Mutating a nanobody against S23 ribosomal protein

The target was S23 ribosomal protein, or possibly one domain of it. The site was a mostly helical surface that included a short loop.

Target sequence: MAGSYKDLIVWQRAIQMTLAVYKLSAAFPKDETYGLTSQIRRASVSVASNIAEGYGRGSRGEYRQFLGIARGSNCEVQTQLFIARELGYGTPGLQKDADDLSDQVGKMLHALLDKLNRPSTN

Starting nanobody sequence: QVQLVETGGGLVQPGGSLRLSCTASGYNFINYHMNWVRQAPGKGLEWLSGISGLGVKTYYVDSVKGRFTISRDNAKNTLYLQMNSLQPDDTAVYFCARSYNYTKNLSEFDYWGQGTQVTVSS

Structure prediction before any mutation:
């Protein structure tokens, strides 16, 4: 019997990434409160949320679809981390933590989607 | 593996100019800030200048503002330092170094080149 989506390593890592994004973006300029700060936090929350929703829908096709949406949101996080780095926002240590976690999430989503796209042996 | 290689050093008369190059390999060049640091004979390391991954932000120590210009050519994976109006106290070994984001804290530079000697003398 499969447990909950909370047992998924990719979900756990996406939660860790979201928390790293919140910690990093807490130091962004106040002018960004409704700009980059809001956007990156929303995108990071969306990654874990879509993983959980895909798992909860219960079909392979829907699981694949929502993992694809999660992967897209993770690319958005990575783009917004690049923008923050270019502008000199945050600190090097917190930036590296968020970048490393988003890279790990991206690799896990890629591997999982690749498995779901392979033909079944049944 | 990350490699940084400086070239373009040499002997120049006071008031002269030199252009230093730093060729980078083994990593995605645009993801990192690049920096120039120098060490005069018998002195400590002095951060001089930094540049963001796309070159949107440049930074200088006050003593070189107006005389030195940092730039990068991301198609060639190369960092530059144009040094004008050179004086004998600019004599030093010049290093390029990589950082994850803007910092003047030399302990946060994770990779360094071997250095190139600049000598300003009649």
């Amino acid at each position: 019997m499969a447990g909950s989506y909370k047992d998924l390593i990719v979900w756990q890592r996406a939660i860790q990434m979201t928390l790293a994004v919140y910690k990093l973006s807490a130091a962004f300029p106040k002018d960004e409160t409704y700009g980059l700060t809001s956007q990156i936090r929303r995108a990071s929350v969306s990654v874990a949320s879509n993983i959980a929703e895909g798992y909860g829908r219960g079909s392979r096709g829907e699981y694949r679809q929502f993992l694809g949406i999660a992967r897209g949101s993770n690319c958005e996080v990575q783009t917004q981390l690049f923008i923050a780095r270019e502008l000199g926002y945050g600190t090097p240590g917190l930036q590296k933590d968020a970048d490393d976690l988003s890279d790990q999430v991206g690799k896990m989503l890629h591997a999982l989607l690749d498995k779901l796209n392979r033909p079944s042996t049944n | 593996q990350v490699q940084l290689v400086e070239t373009g050093g040499g002997l120049v008369q006071p008031g002269g100019s030199l252009r230093l190059s730093c060729t980078a390999s083994g990593y995605n060049f645009i993801n990192y800030h690049m920096n120039w640091v120098r060490q005069a004979p018998g002195k400590g390391l002095e951060w001089l200048s930094g540049i963001s991954g796309l070159g949107v932000k440049t930074y200088y120590v006050d003593s070189v503002k107006g005389r030195f210009t940092i730039s990068r050519d991301n198609a060639k994976n190369t960092l530059y330092l144009q040094m004008n109006s050179l004086q004998p106290d600019d004599t030093a070994v010049y290093f390029c170094a990589r950082s994850y984001n803007y910092t003047k804290n030399l302990s946060e530079f994770d990779y360094w080149g071997q250095g190139t000697q600049v000598t300003v003398s009649s």

Residues are numbered sequentially along each chain, not by an antibody scheme. All structures and outcomes came from computational prediction, and none was measured.

At the start, the binder's CDR1 and CDR2 met target F82, R85 and E86, while CDR3 lay along the target from R85 to K96. Each candidate was made from, and compared with, the best design so far, called the parent.

1. N101->S changed a CDR3 asparagine that rested against target R85, G88 and P92 and hydrogen-bonded to the Y89 backbone. Predicted binding improved, and this candidate became the parent. Serine kept only the R85 contact, and binder Y100 also settled against that arginine, while binder N31 and V56 lost backbone hydrogen bonds. The smaller side chain may have let CDR3 seat better.

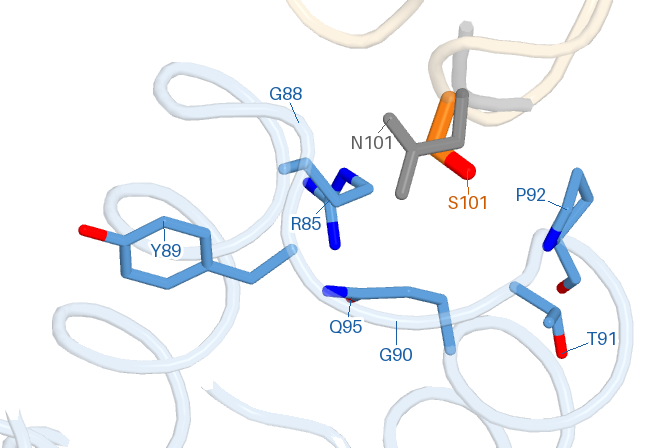
N101->S near target R85, G88, Y89 and P92, with the old side chain gray, the new one orange and target residues blue. These views use one predicted model apiece and draw its polar contacts as dashes; the text goes by what most predictions agree on, which may be fewer bonds.

2. Y102->H altered a CDR3 tyrosine that grazed target G88 and P92. The prediction was no change in binding, so the parent stayed. Histidine brushed the same residues, suggesting that one polar ring could stand in for another.

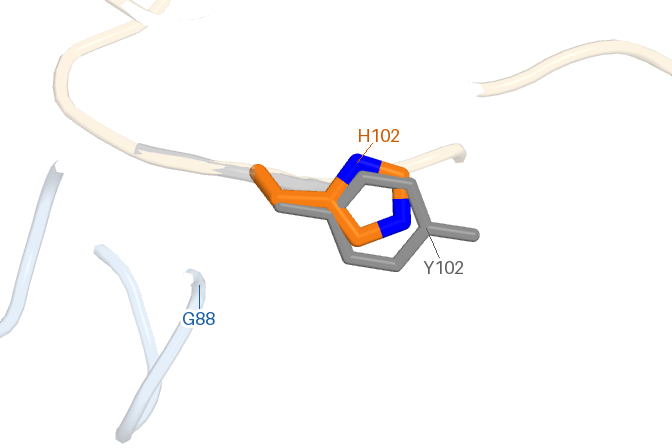
Y102->H beside target G88.

3. E108->Y replaced a CDR3 glutamate lying against target P92. The variant's modelled grip was no tighter or looser than before, and it was set aside. Tyrosine also lay on P92, a contact that apparently needed no charge.

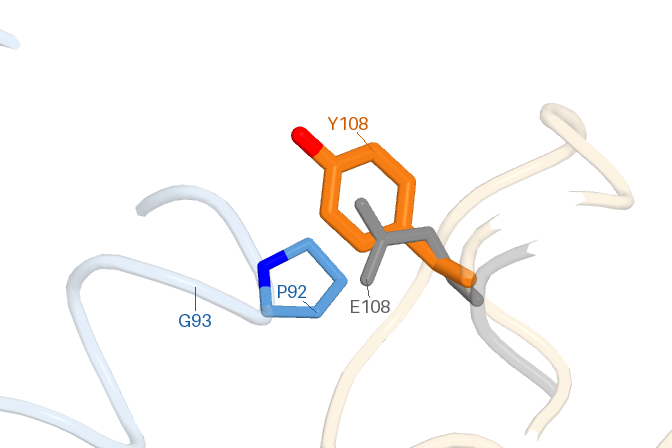
E108->Y with target P92 and G93.

4. E108->I exchanged the same glutamate, on target P92, for a branched hydrophobic residue. The calculation placed it level with the parent, which was retained. Isoleucine kept the contact, and binder N31 regained its backbone hydrogen bond to target R85. The proline seemed to accept quite different neighbours.

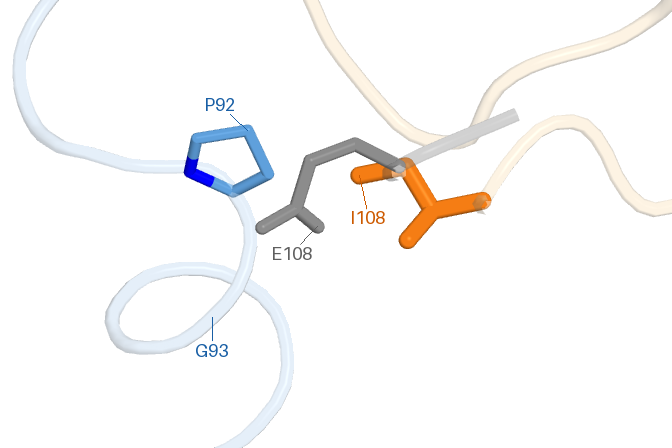
E108->I with target P92 and G93.

5. N28->S + Y100->R changed a CDR1 residue without steady contact and a CDR3 tyrosine that lay against target R85, Q95, K96 and D99, hydrogen-bonding to D99. With both made, the binder was expected to grip more loosely than the parent, and the pair was dropped. Binder S28 stayed off the target, while R100 formed salt bridges with target D99 and D100. Binder I30 gained contact with target F82, but binder S101 left target R85. A flexible arginine may have fitted less well than a ring despite the charge pairing, although neither mutation was tested alone.

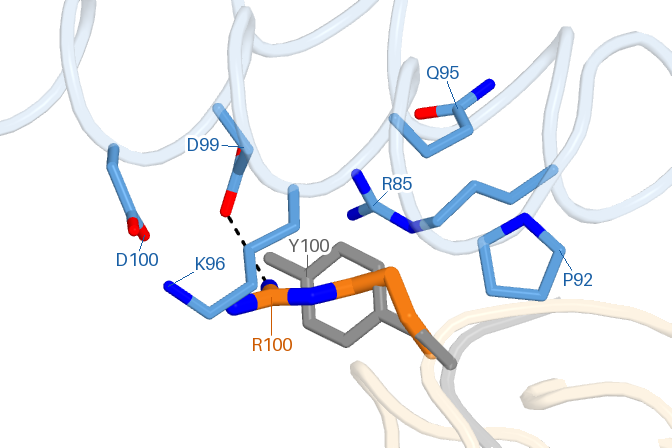
Y100->R among target R85, Q95, K96, D99 and D100.

6. V56->I enlarged a CDR2 valine that only skimmed target E86. Predicted binding remained comparable, and the parent stood. Isoleucine made equally little contact, so its extra carbon probably found nothing to fill.

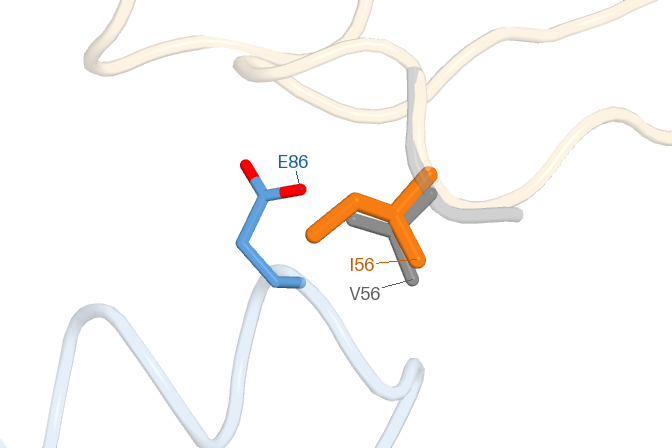
V56->I near target E86.

7. G53->R added a long side chain to a CDR2 glycine that had a backbone hydrogen bond to target E86. The result was a worse predicted binder, which was not kept. Arginine preserved that bond, formed a salt bridge with E86 and hydrogen-bonded to the target's F82 backbone. It also pressed against target F82 and R85, and binder S101 lost its R85 contact. Crowding, perhaps with repulsion from R85, may have outweighed the added bonds.

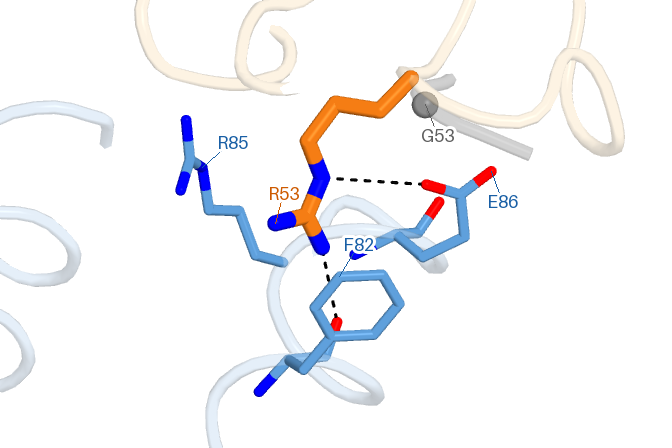
G53->R with target F82, R85 and E86.

8. Y100->H + E108->Y changed the CDR3 tyrosine spanning target R85, Q95, K96 and D99, along with the glutamate on target P92. The variant's computed grip was tighter than before, and it became the parent. Both positions kept their partners, including the hydrogen bond to D99, so the contacts did not explain the gain. Because E108->Y alone had been neutral, the histidine probably mattered, either by itself or together with the new tyrosine.

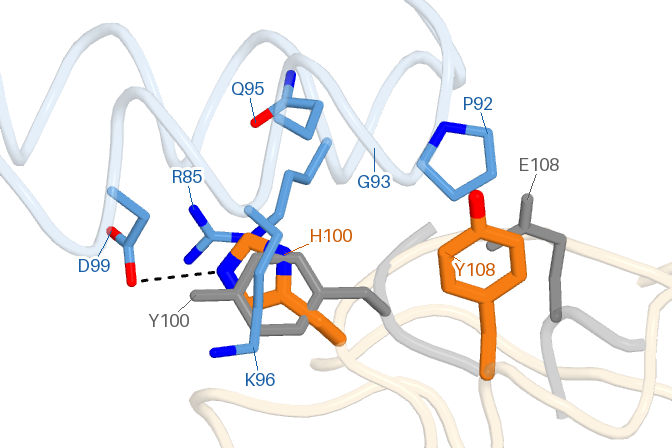
Y100->H + E108->Y with target R85, P92, Q95, K96 and D99.

9. L54->V + K57->Y altered two CDR2 residues. The leucine sat against target F82 and E86, with a backbone hydrogen bond to E86, and the lysine leaned on target L87. Prediction placed the pair far below the parent, and it was discarded. Valine kept the leucine's partners and tyrosine touched both E86 and L87, while binder S101 came away from target R85. These modest shifts did not account for so large a drop, and neither mutation could be singled out.

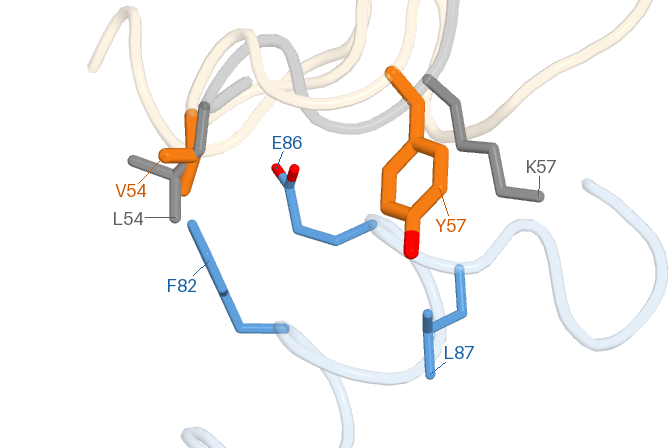
L54->V + K57->Y with target F82, E86 and L87.

10. G55->P replaced a CDR2 glycine in faint contact with target E86. With this mutation, the binder was expected to hold far more loosely than the parent, which stayed. No reliable bound arrangement emerged. Proline restricts the backbone and lacks an amide hydrogen, so it may have distorted the turn that held E86.

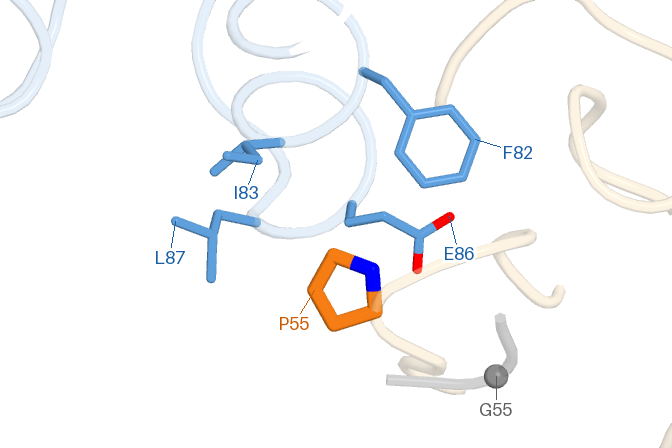
G55->P laid onto the parent's pose, with target F82, I83, E86 and L87.

11. F109->M changed a CDR3 residue with no consistent target contact. Modelled binding remained comparable, and the mutation was not carried forward. Methionine also stayed clear of the target, which probably explained the indifference.

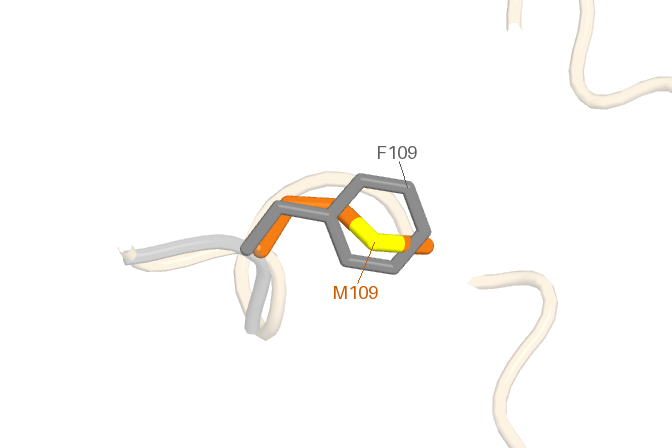
F109->M, with no target residue close enough to draw.

12. H33->A removed a CDR1 ring that rested on target R85. This gave a worse binder in the prediction, so histidine was retained. Alanine made no steady contact and was presumably too short to reach the arginine.

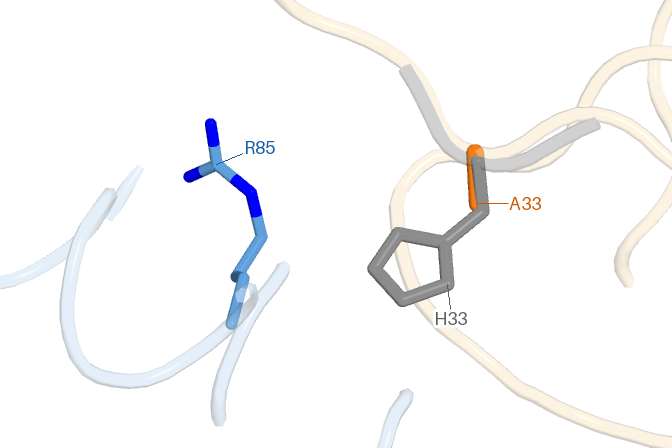
H33->A beside target R85.

13. L54->Y + Y108->L changed the CDR2 leucine on target F82 and E86 and the CDR3 tyrosine on target P92. The variant's predicted grip was looser than before, and the parent stood. Binder Y54 kept the same partners, and binder G55 and V56 gained backbone hydrogen bonds to target E86. Binder L108 met target K96 instead of P92, and binder H100 lost target Q95. That CDR3 rearrangement may have been the cost, but the two mutations were not separated.

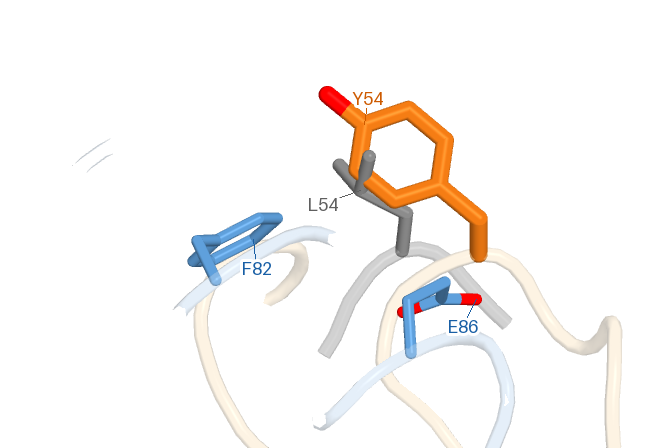
L54->Y with target F82 and E86.

14. N31->Y + S101->G altered a CDR1 asparagine that brushed target F82 and R85 and the CDR3 serine lying on R85. The calculation put this candidate far below the parent, and it was dropped. Tyrosine settled on F82 and made a backbone hydrogen bond to R85, whereas glycine lost R85 and only grazed target Q95. A more flexible CDR3 or a bulkier CDR1 could each have contributed.

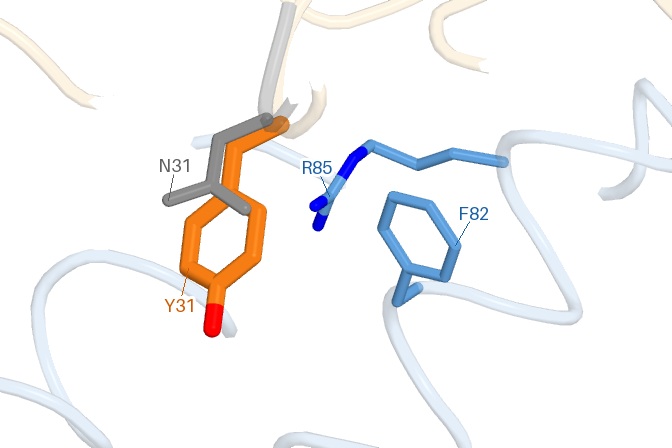
N31->Y with target F82 and R85.

15. G53->K again replaced the CDR2 glycine with a backbone hydrogen bond to target E86. Once it was made, the binder was predicted to grip far more loosely than the parent, so glycine stayed. The variant could not be placed on the target with confidence. As with arginine, a long positive side chain seemed ill suited here, whether through bulk, charge or lost backbone freedom.

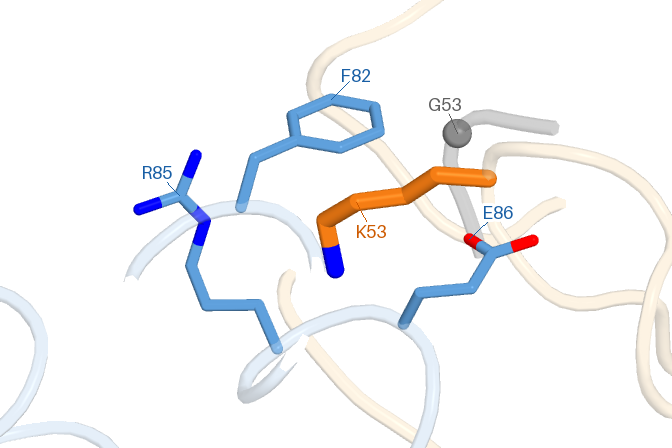
G53->K with target F82, R85 and E86.

16. L54->I swapped the CDR2 leucine on target F82 and E86 for its isomer. Computed binding remained comparable, leaving the parent in place. Isoleucine preserved both contacts and the backbone hydrogen bond, suggesting that branching mattered little at this size.

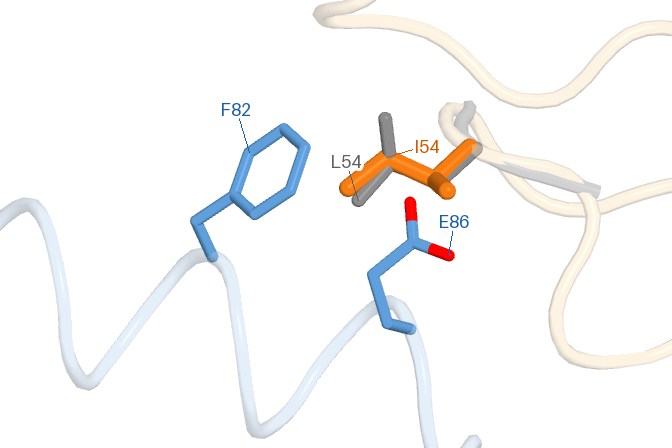
L54->I with target F82 and E86.

17. Y59->W enlarged a CDR2 ring that scarcely reached target G88. The outcome was a better predicted binder, which became the parent. Tryptophan lay against G88, although binder H33 stopped packing against target R85. Glycine leaves its backbone exposed, and the broader ring probably covered that surface better.

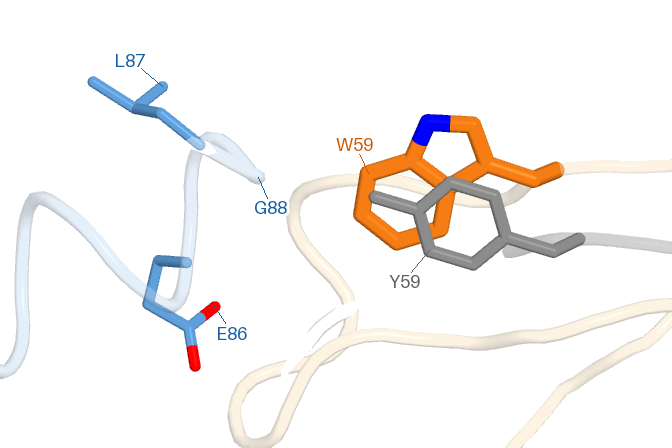
Y59->W with target E86, L87 and G88.

18. Y102->L replaced the CDR3 tyrosine that lightly touched target G88 and P92. Modelling placed it far below the parent, and it was rejected. Leucine skimmed only P92, and binder W59 lost G88. Binder S101 traded its packing on target R85 and Q95 for a hydrogen bond to Q95, while binder H33 returned to R85. Since histidine had been tolerated earlier, a flat ring here may have supported the neighbouring binder residues.

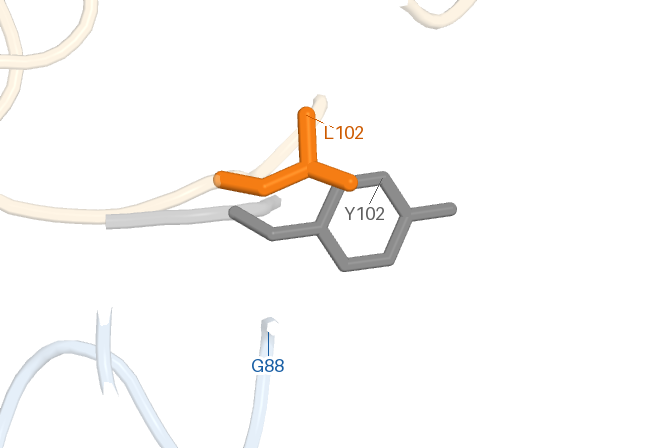
Y102->L beside target G88.

The best design was candidate 17, carrying Y59->W + Y100->H + N101->S + E108->Y. It was predicted to bind far better than the starting nanobody, with moderate confidence in the modelled interface.

Final sequence: QVQLVETGGGLVQPGGSLRLSCTASGYNFINYHMNWVRQAPGKGLEWLSGISGLGVKTWYVDSVKGRFTISRDNAKNTLYLQMNSLQPDDTAVYFCARSHSYTKNLSYFDYWGQGTQVTVSS

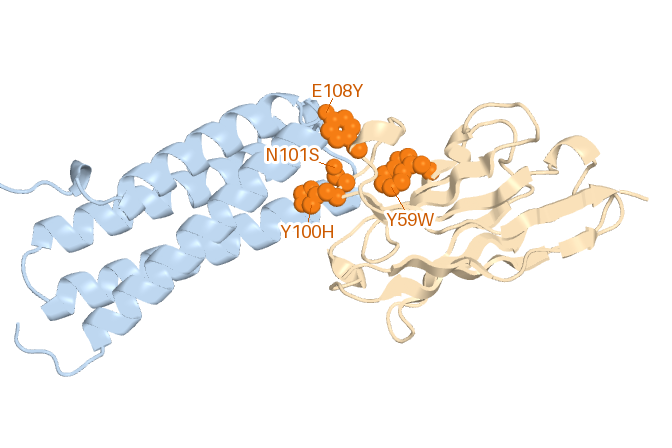
The final complex, with the target pale blue, the binder pale orange and side chains that differ from the start as orange spheres.

Overall, the predictions favored a binder that held target E86 through the S52 side chain and backbone hydrogen bonds at G53 and L54. Also in CDR2, they favored leucine or isoleucine at 54 against target F82 and tryptophan at 59 over target G88, with K57 left on target L87. Binder H33 hydrogen-bonded to the target's R85 backbone. In CDR3, the preferred combination had histidine at 100, bonding to target D99, and a small serine at 101 against target R85 and Q95. Binder T103 and the more permissive position 108 covered target P92.

The predictions disfavored long positive side chains at binder position 53, proline at 55, and loss of the ring at 33 or 102. Candidates that added salt bridges also fared worse, suggesting that fit and loop shape mattered more at this site than extra charge pairs.